Scientist: The target is Vacuolar protein-sorting-associated protein 25.

Target sequence: MSTNLSRVHSSATPLSTVGKLSPETISVILDELRKTGNLEWIDKNKRRAWVLWKSVDEWAKVLYRWAVDNGMLSTVCTFYELIHGQDTTEEEFHGMDQDLLLKALRCLEHQKRAEIISMDGNMGVKFF

Starting binder: QEEEEDDLEALYILIAARARPSSSRGMLILDLDGDEPPPSVDPESLERLRRLFARALRRIQRREEQQ

The predicted pose of the binder on its target:
């Protein structure tokens, strides 16, 4: 059954045109986004999802390139410094979700390009 | 081609109605059961969402054309 939308502020587009986007078609599109790493389901019923601008792998590449370009290899960076630090205010990852950052850094750790360090609930990373 | 443009606009309207802001940079929440206009989602985030869905649709269409 097609998902019906309220017409509170919709354009002049007829309802029949919107109705051509069946729930089946919508599901195929969302699954494509999941396959490319740009969507992650929040609930088991697949009614709510995170839409991610970059996949975990793409974020890992951004973080590693930053570390190389800024001479941060073999040093320890805290998650706080990466997300909220004054030296990263211009970086794409500034302000990112901490769980997403962790997933991206674990990707680098599996590649042996980083080591995640935990002490008393504080998280850090050492890039190689 | 004209149908493709109408399909993209319909998709954008549907998704814009269901997008919800997130406190974290780098993501949005999509609530498929939402039926109210969303709180103001910043224009940059809506444009990123539009590009993601358009890219996904093109990938699906290319796959179907190559069968």
């Amino acid at each position: 059954m097609s998902t019906n939308l309220s017409r509170v502020h919709s354009s002049a587009t007829p309802l029949s045109t919107v109705g051509k986007l069946s729930p089946e078609t919508i599901s195929v599109i969302l699954d494509e986004l999941r396959k490319t790493g740009n969507l992650e389901w929040i609930d088991k019923n697949k009614r709510r999802a995170w839409v991610l601008w970059k996949s975990v792998d793409e974020w890992a590449k951004v973080l590693y390139r930053w570390a190389v370009d800024n001479g941060m290899l073999s040093t320890v960076c805290t998650f706080y410094e990466l997300i909220h630090g004054q030296d990263t205010t211009e970086e794409e990852f500034h302000g990112m979700d901490q769980d997403l950052l962790l997933k991206a850094l674990r990707c680098l750790e599996h590649q042996k390009r980083a080591e995640i360090i935990s002490m008393d609930g504080n998280m850090g990373v050492k890039f190689f | 081609q004209e149908e493709e443009e109408d399909d993209l606009e319909a998709l954008y309207i549907l998704i814009a109605a269901r997008a919800r802001p997130s406190s974290s940079r780098g993501m949005l929440i999509l609530d498929l059961d939402g039926d109210e206009p969303p709180p103001s989602v910043d224009p940059e985030s809506l444009e990123r969402l539009r590009r993601l869905f358009a890219r996904a649709l093109r990938r699906i269409q290319r796959r179907e054309e190559q069968q």

Colleague: All structures and binding outcomes here are computed, not measured.

Scientist: What happens with binder Arg25 to Pro and Gly26 to His?

Colleague: The pair is predicted to strengthen binding and becomes the parent sequence. In this loop, Pro25 gives up arginine's hydrogen bonds to the target backbone but makes a backbone bond to target Trp53. His26 keeps glycine's bond to Trp53, nestles against target Trp59, Phe93 and Met96, and bonds to the His94 backbone. The ring may fill space that glycine leaves empty, though proline's share is unknown.

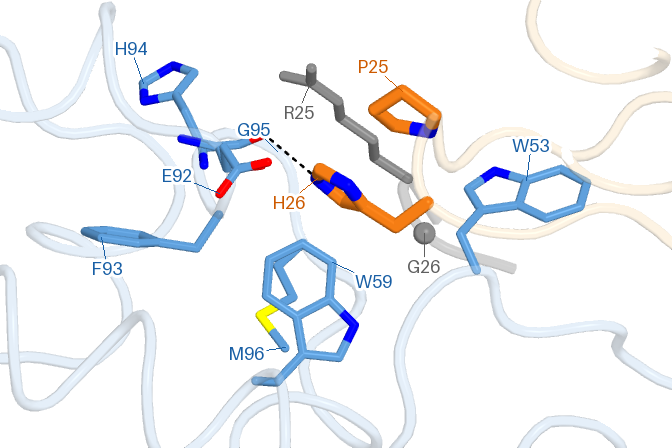
Arg25 to Pro and Gly26 to His near target Trp53, Trp59, Phe93 and Met96, with old side chains gray, new ones orange and target residues blue. Only one of the repeated predictions is pictured each time, with dashes for its possible hydrogen bonds; some don't hold up in repeat predictions, and the text doesn't count them.

Scientist: And Met27 to Glu with Leu52 to Phe?

Colleague: That variant ranks lower, so the parent stays. On the binder's strand, Glu27 still meets target Trp50 but loses target Leu52. In the second helix, Phe52 adds target Leu33 and Val51 to its contacts with Asn38 and Trp53. Placing an acid near target Asp97 may outweigh that extra packing.

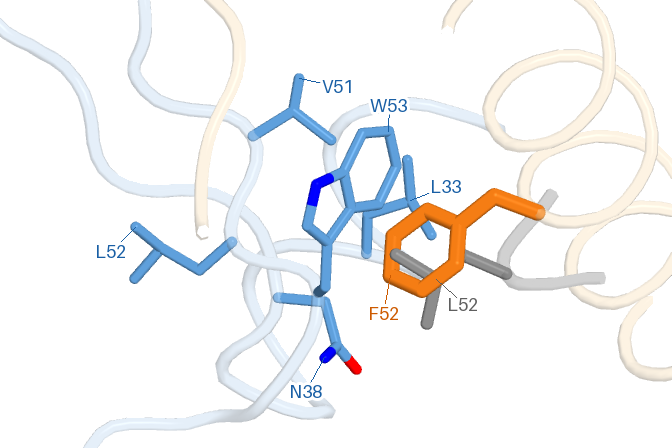
Leu52 to Phe beside target Leu33, Asn38, Val51 and Trp53.

Scientist: How about Ser24 to Arg and Met27 to Asn?

Colleague: The ranking is about level, and neither is kept. Position 24 trades a faint contact with target Asp97 for one with Trp50, while Asn27 retains methionine's partners, target Trp50 and Leu52. A neutral polar side chain seems tolerable there.

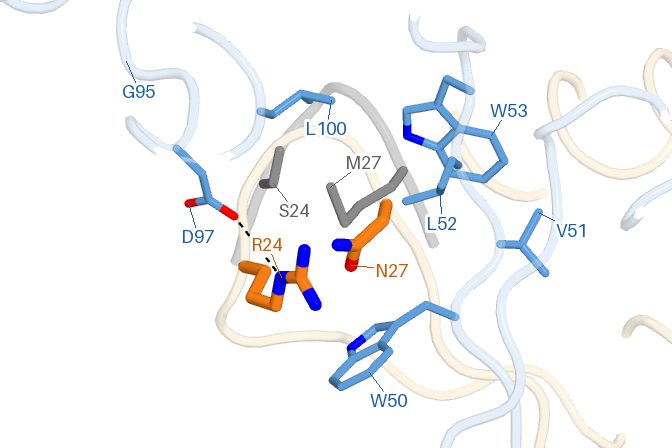
Ser24 to Arg and Met27 to Asn near target Trp50, Leu52 and Asp97.

Scientist: What about Asp31 to Tyr with Ala56 to Tyr?

Colleague: They are predicted to diminish binding sharply. Tyr31 lies against target Arg48 as aspartate does, but without the complementary charge. Tyr56 keeps target Glu32 and Leu33 and adds hydrogen bonds to Thr36 and Asn38, yet binder contacts with target Trp50, Val51 and Trp53 drop away. A large ring replacing alanine may disturb the fit, although either edit could be responsible.

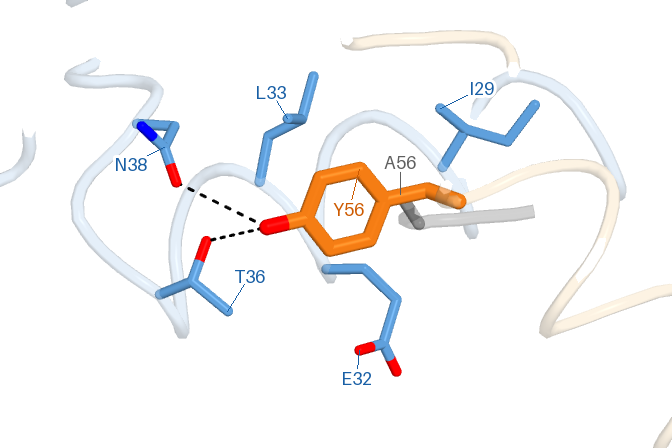
Ala56 to Tyr beside target Glu32, Leu33, Thr36 and Asn38.

Scientist: Suppose we take Leu28 to Ile and Leu52 to Gln?

Colleague: Predicted binding hardly changes, so the parent stands. Ile28 preserves the strand's backbone bond to target Val51 and its packing with Val51 and Trp53. Gln52 adds Val51 and a bond to the Trp53 backbone, perhaps offsetting the lost bond between binder Arg55 and target Asn38.

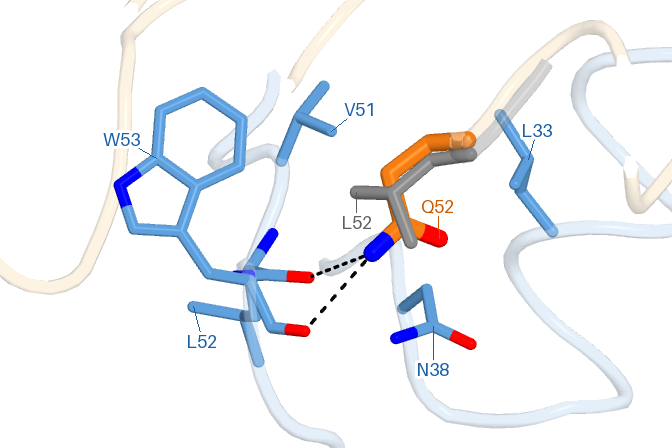
Leu52 to Gln near target Asn38, Val51 and Trp53, with the old binder laid onto the new pose.

Scientist: Ile29 to Asp, together with Leu52 to Met?

Colleague: This comes out behind in the prediction. Ile29 rests on target Trp50, whereas Asp29 only grazes it and Ala49. Met52 gains target Leu33 and Val51, much as phenylalanine does. Losing a hydrophobic partner for Trp50 is a plausible cost.

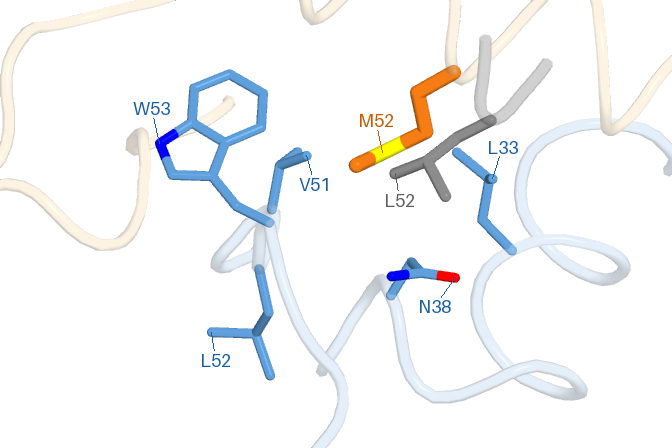
Leu52 to Met beside target Leu33, Asn38, Val51 and Trp53.

Scientist: What do Asp7 to Tyr and Gly34 to Met do?

Colleague: They leave the ranking about the same and are dropped. In the first helix, Tyr7 keeps target Lys20, bonds to its backbone and reaches Leu21, to no evident benefit. Loop position 34 has no lasting target contact either way.

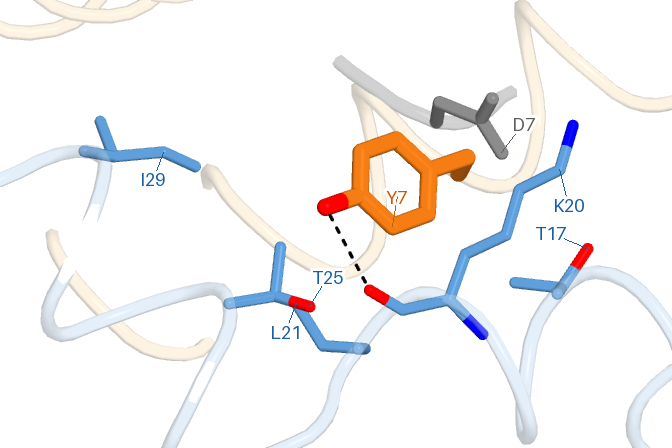
Asp7 to Tyr near target Lys20 and Leu21, with the old binder laid onto the new pose.

Scientist: And Leu11 to Met with Leu28 to Glu?

Colleague: These are predicted to weaken binding. Position 11 moves from target Leu21 to Ile29. Glu28 keeps its backbone bond and touches target Trp53, but both it and binder Leu30 lose side-chain contact with Val51. A charge probably suits that hydrophobic patch poorly.

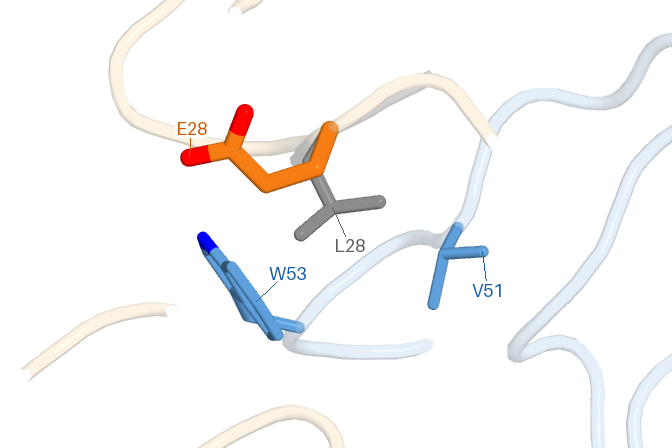
Leu28 to Glu beside target Val51 and Trp53.

Scientist: How does Asp33 to Ser with Ser45 to Tyr fare?

Colleague: It ranks lower. Ser33, in the loop after the strand, still touches target Arg47 but cannot form aspartate's salt bridge. Tyr45 meets target Trp53 as serine does, while binder Leu52 loses that contact. Either change could explain the decline.

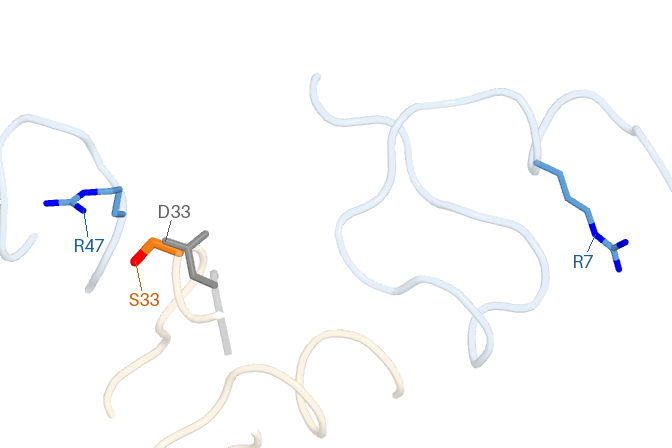
Asp33 to Ser near target Arg7 and Arg47.

Scientist: What of Met27 to Arg and Leu49 to Phe?

Colleague: Together they are predicted to boost binding, and both enter the parent sequence. Arg27 retains target Trp50 and Leu52, reaches Leu100, and forms salt bridges with Asp97 and Asp99. Its long chain and charged tip suit a hydrophobic surface bordered by acids, consistent with the glutamate and asparagine variants. In the second helix, Phe49 adds target Val51 to leucine's Trp53 contact, so the credit may be shared.

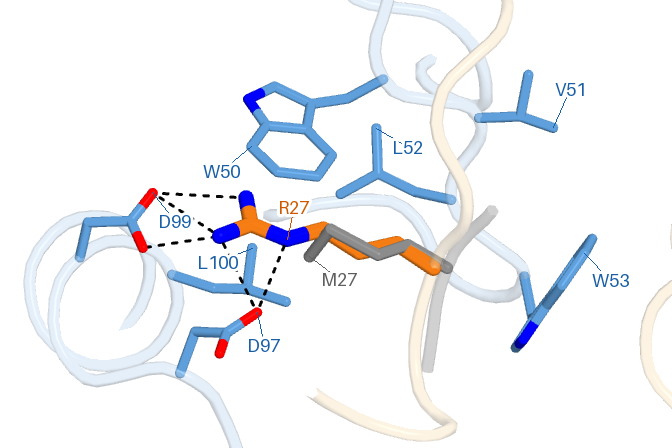
Met27 to Arg among target Trp50, Leu52, Asp97, Asp99 and Leu100.

Scientist: Then Leu14 to Ala with Ser45 to Asp?

Colleague: The prediction is essentially unchanged, and the parent stays. Leu14 has no persistent target contact in this parent, and Ala14 merely brushes target Leu21. Asp45 touches target Trp53 just as serine does.

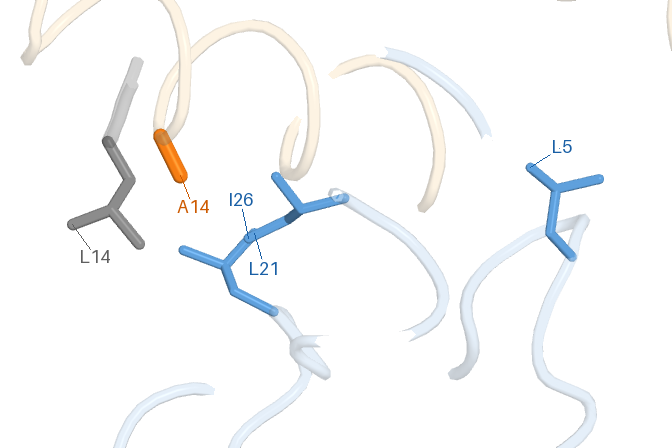
Leu14 to Ala near target Leu5, Leu21 and Ile26.

Scientist: And Asp7 to Leu with Ile29 to Val?

Colleague: That comes out far behind in the prediction. Leu7 leaves target Lys20 for Leu21 and Thr25, while Val29 keeps target Trp50 and adds Ile42. Binder Leu11 loses target Ile26, and binder Leu32 loses Trp41, but other contacts appear, so the size of the drop is hard to explain.

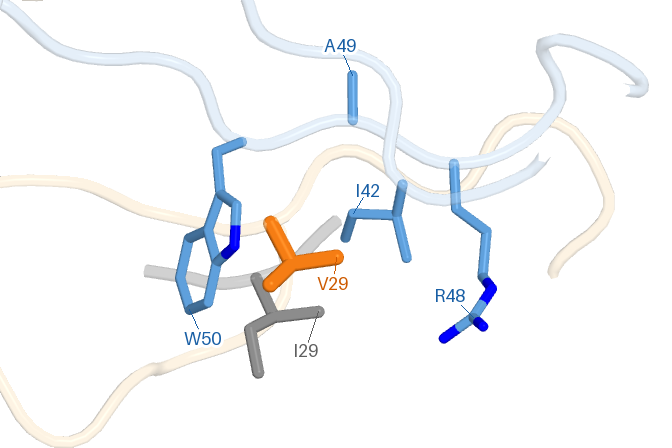
Ile29 to Val beside target Ile42 and Trp50.

Scientist: What about Leu14 to Ala with Arg18 to Gly?

Colleague: It ranks about even and is not kept. Ala14 again skims target Leu21, and position 18 makes no sustained contact before or after. Both first-helix positions appear peripheral.

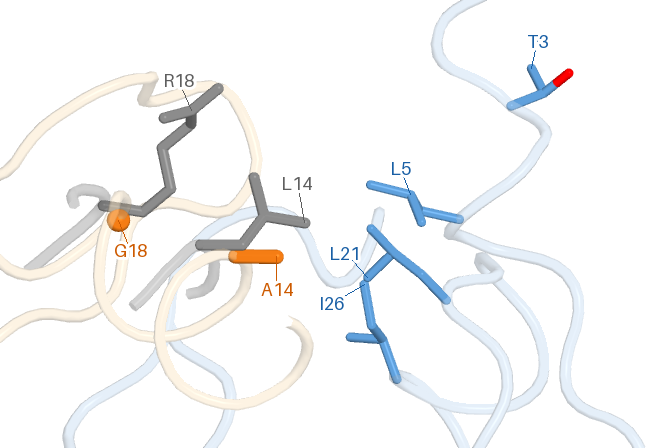
Leu14 to Ala and Arg18 to Gly near target Leu5, Leu21 and Ile26.

Scientist: Asp7 to Leu, paired with Glu64 to Leu?

Colleague: Binding is predicted to weaken. Position 64, late in the second helix, stays clear of the target. Leu7 again swaps target Lys20 for Leu21, and binder Leu11 again loses target Ile26. Since the tolerated tyrosine keeps Lys20, that contact may matter, though neither leucine variant isolates it.

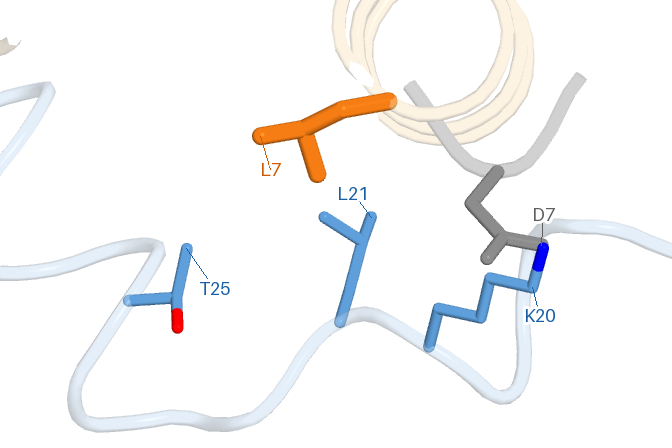
Asp7 to Leu near target Lys20, Leu21 and Thr25.

Scientist: How about Ile15 to Lys and Ile60 to Phe?

Colleague: The variant ranks much lower, and the binder shifts position. Lys15 loses isoleucine's contact with target Ile26. Where Ile60 fits against target Val28, Ile29 and Glu32, Phe60 reaches only Val28. Both binder helices thus lose hydrophobic contact with the same target helix, which may explain the shift.

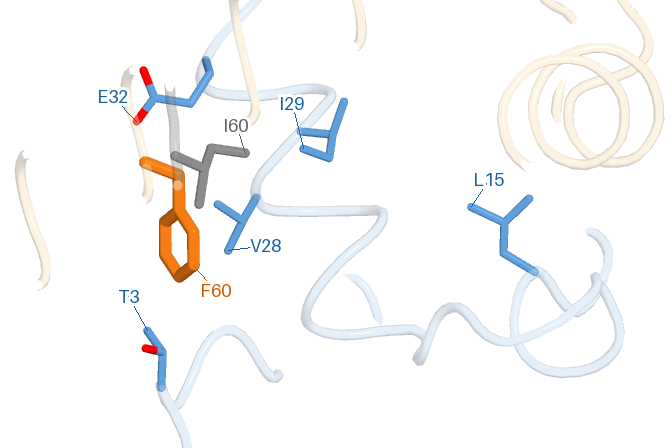
Ile60 to Phe near target Val28, Ile29 and Glu32.

Scientist: And Leu8 to Ser with Leu28 to Ile?

Colleague: Predicted binding holds steady, so the parent remains. Position 8 in the first helix never settles against the target, and Ile28 again reproduces leucine's contacts with target Val51 and Trp53.

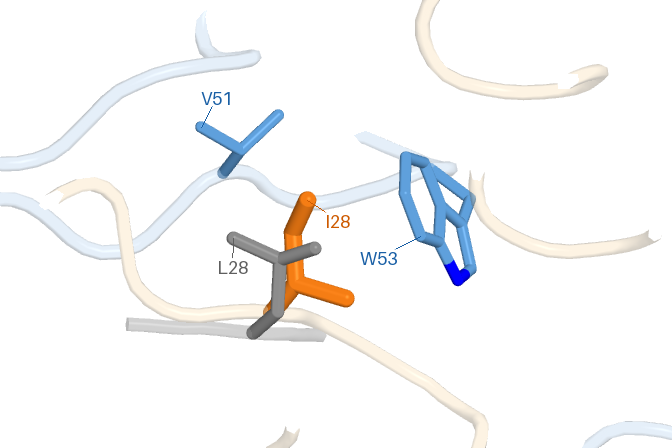
Leu28 to Ile beside target Val51 and Trp53.

Scientist: Which design is best overall?

Colleague: The one carrying Arg25 to Pro, Gly26 to His, Met27 to Arg and Leu49 to Phe. It ranks far higher than the start, with a confidently predicted interface.

Final binder: QEEEEDDLEALYILIAARARPSSSPHRLILDLDGDEPPPSVDPESLERFRRLFARALRRIQRREEQQ

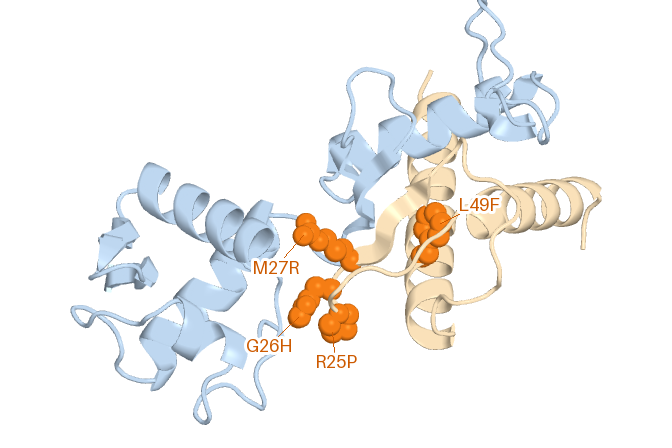
The whole final complex, with the target pale blue, the binder pale orange and side chains that differ from the start as orange spheres.

Scientist: So what does this target want from a binder?

Colleague: The predictions favor a strand whose positions 28, 30 and 32 pair with the backbone of target Val51, Ala49 and Arg47. Leading into it, they favor Pro25 with His26 near target Trp59 and Met96, then a long positive side chain at 27 for Asp97 and Asp99. Hydrophobic residues at 28, 29 and 49 cover target Trp50, Val51 and Trp53, and Asp33 complements Arg47.

Along the target helix, the favored design keeps aliphatic residues at 11, 15 and 60 and a small one at 56, with Arg59 and Arg63 facing target Glu32. Binder positions 8, 14, 18 and 34 look permissive. With the caution that every edit comes paired, the predictions argue against acids at 27 to 29, large rings at 56 or 60, lysine at 15, leucine at 7 and removing the acids at 31 or 33.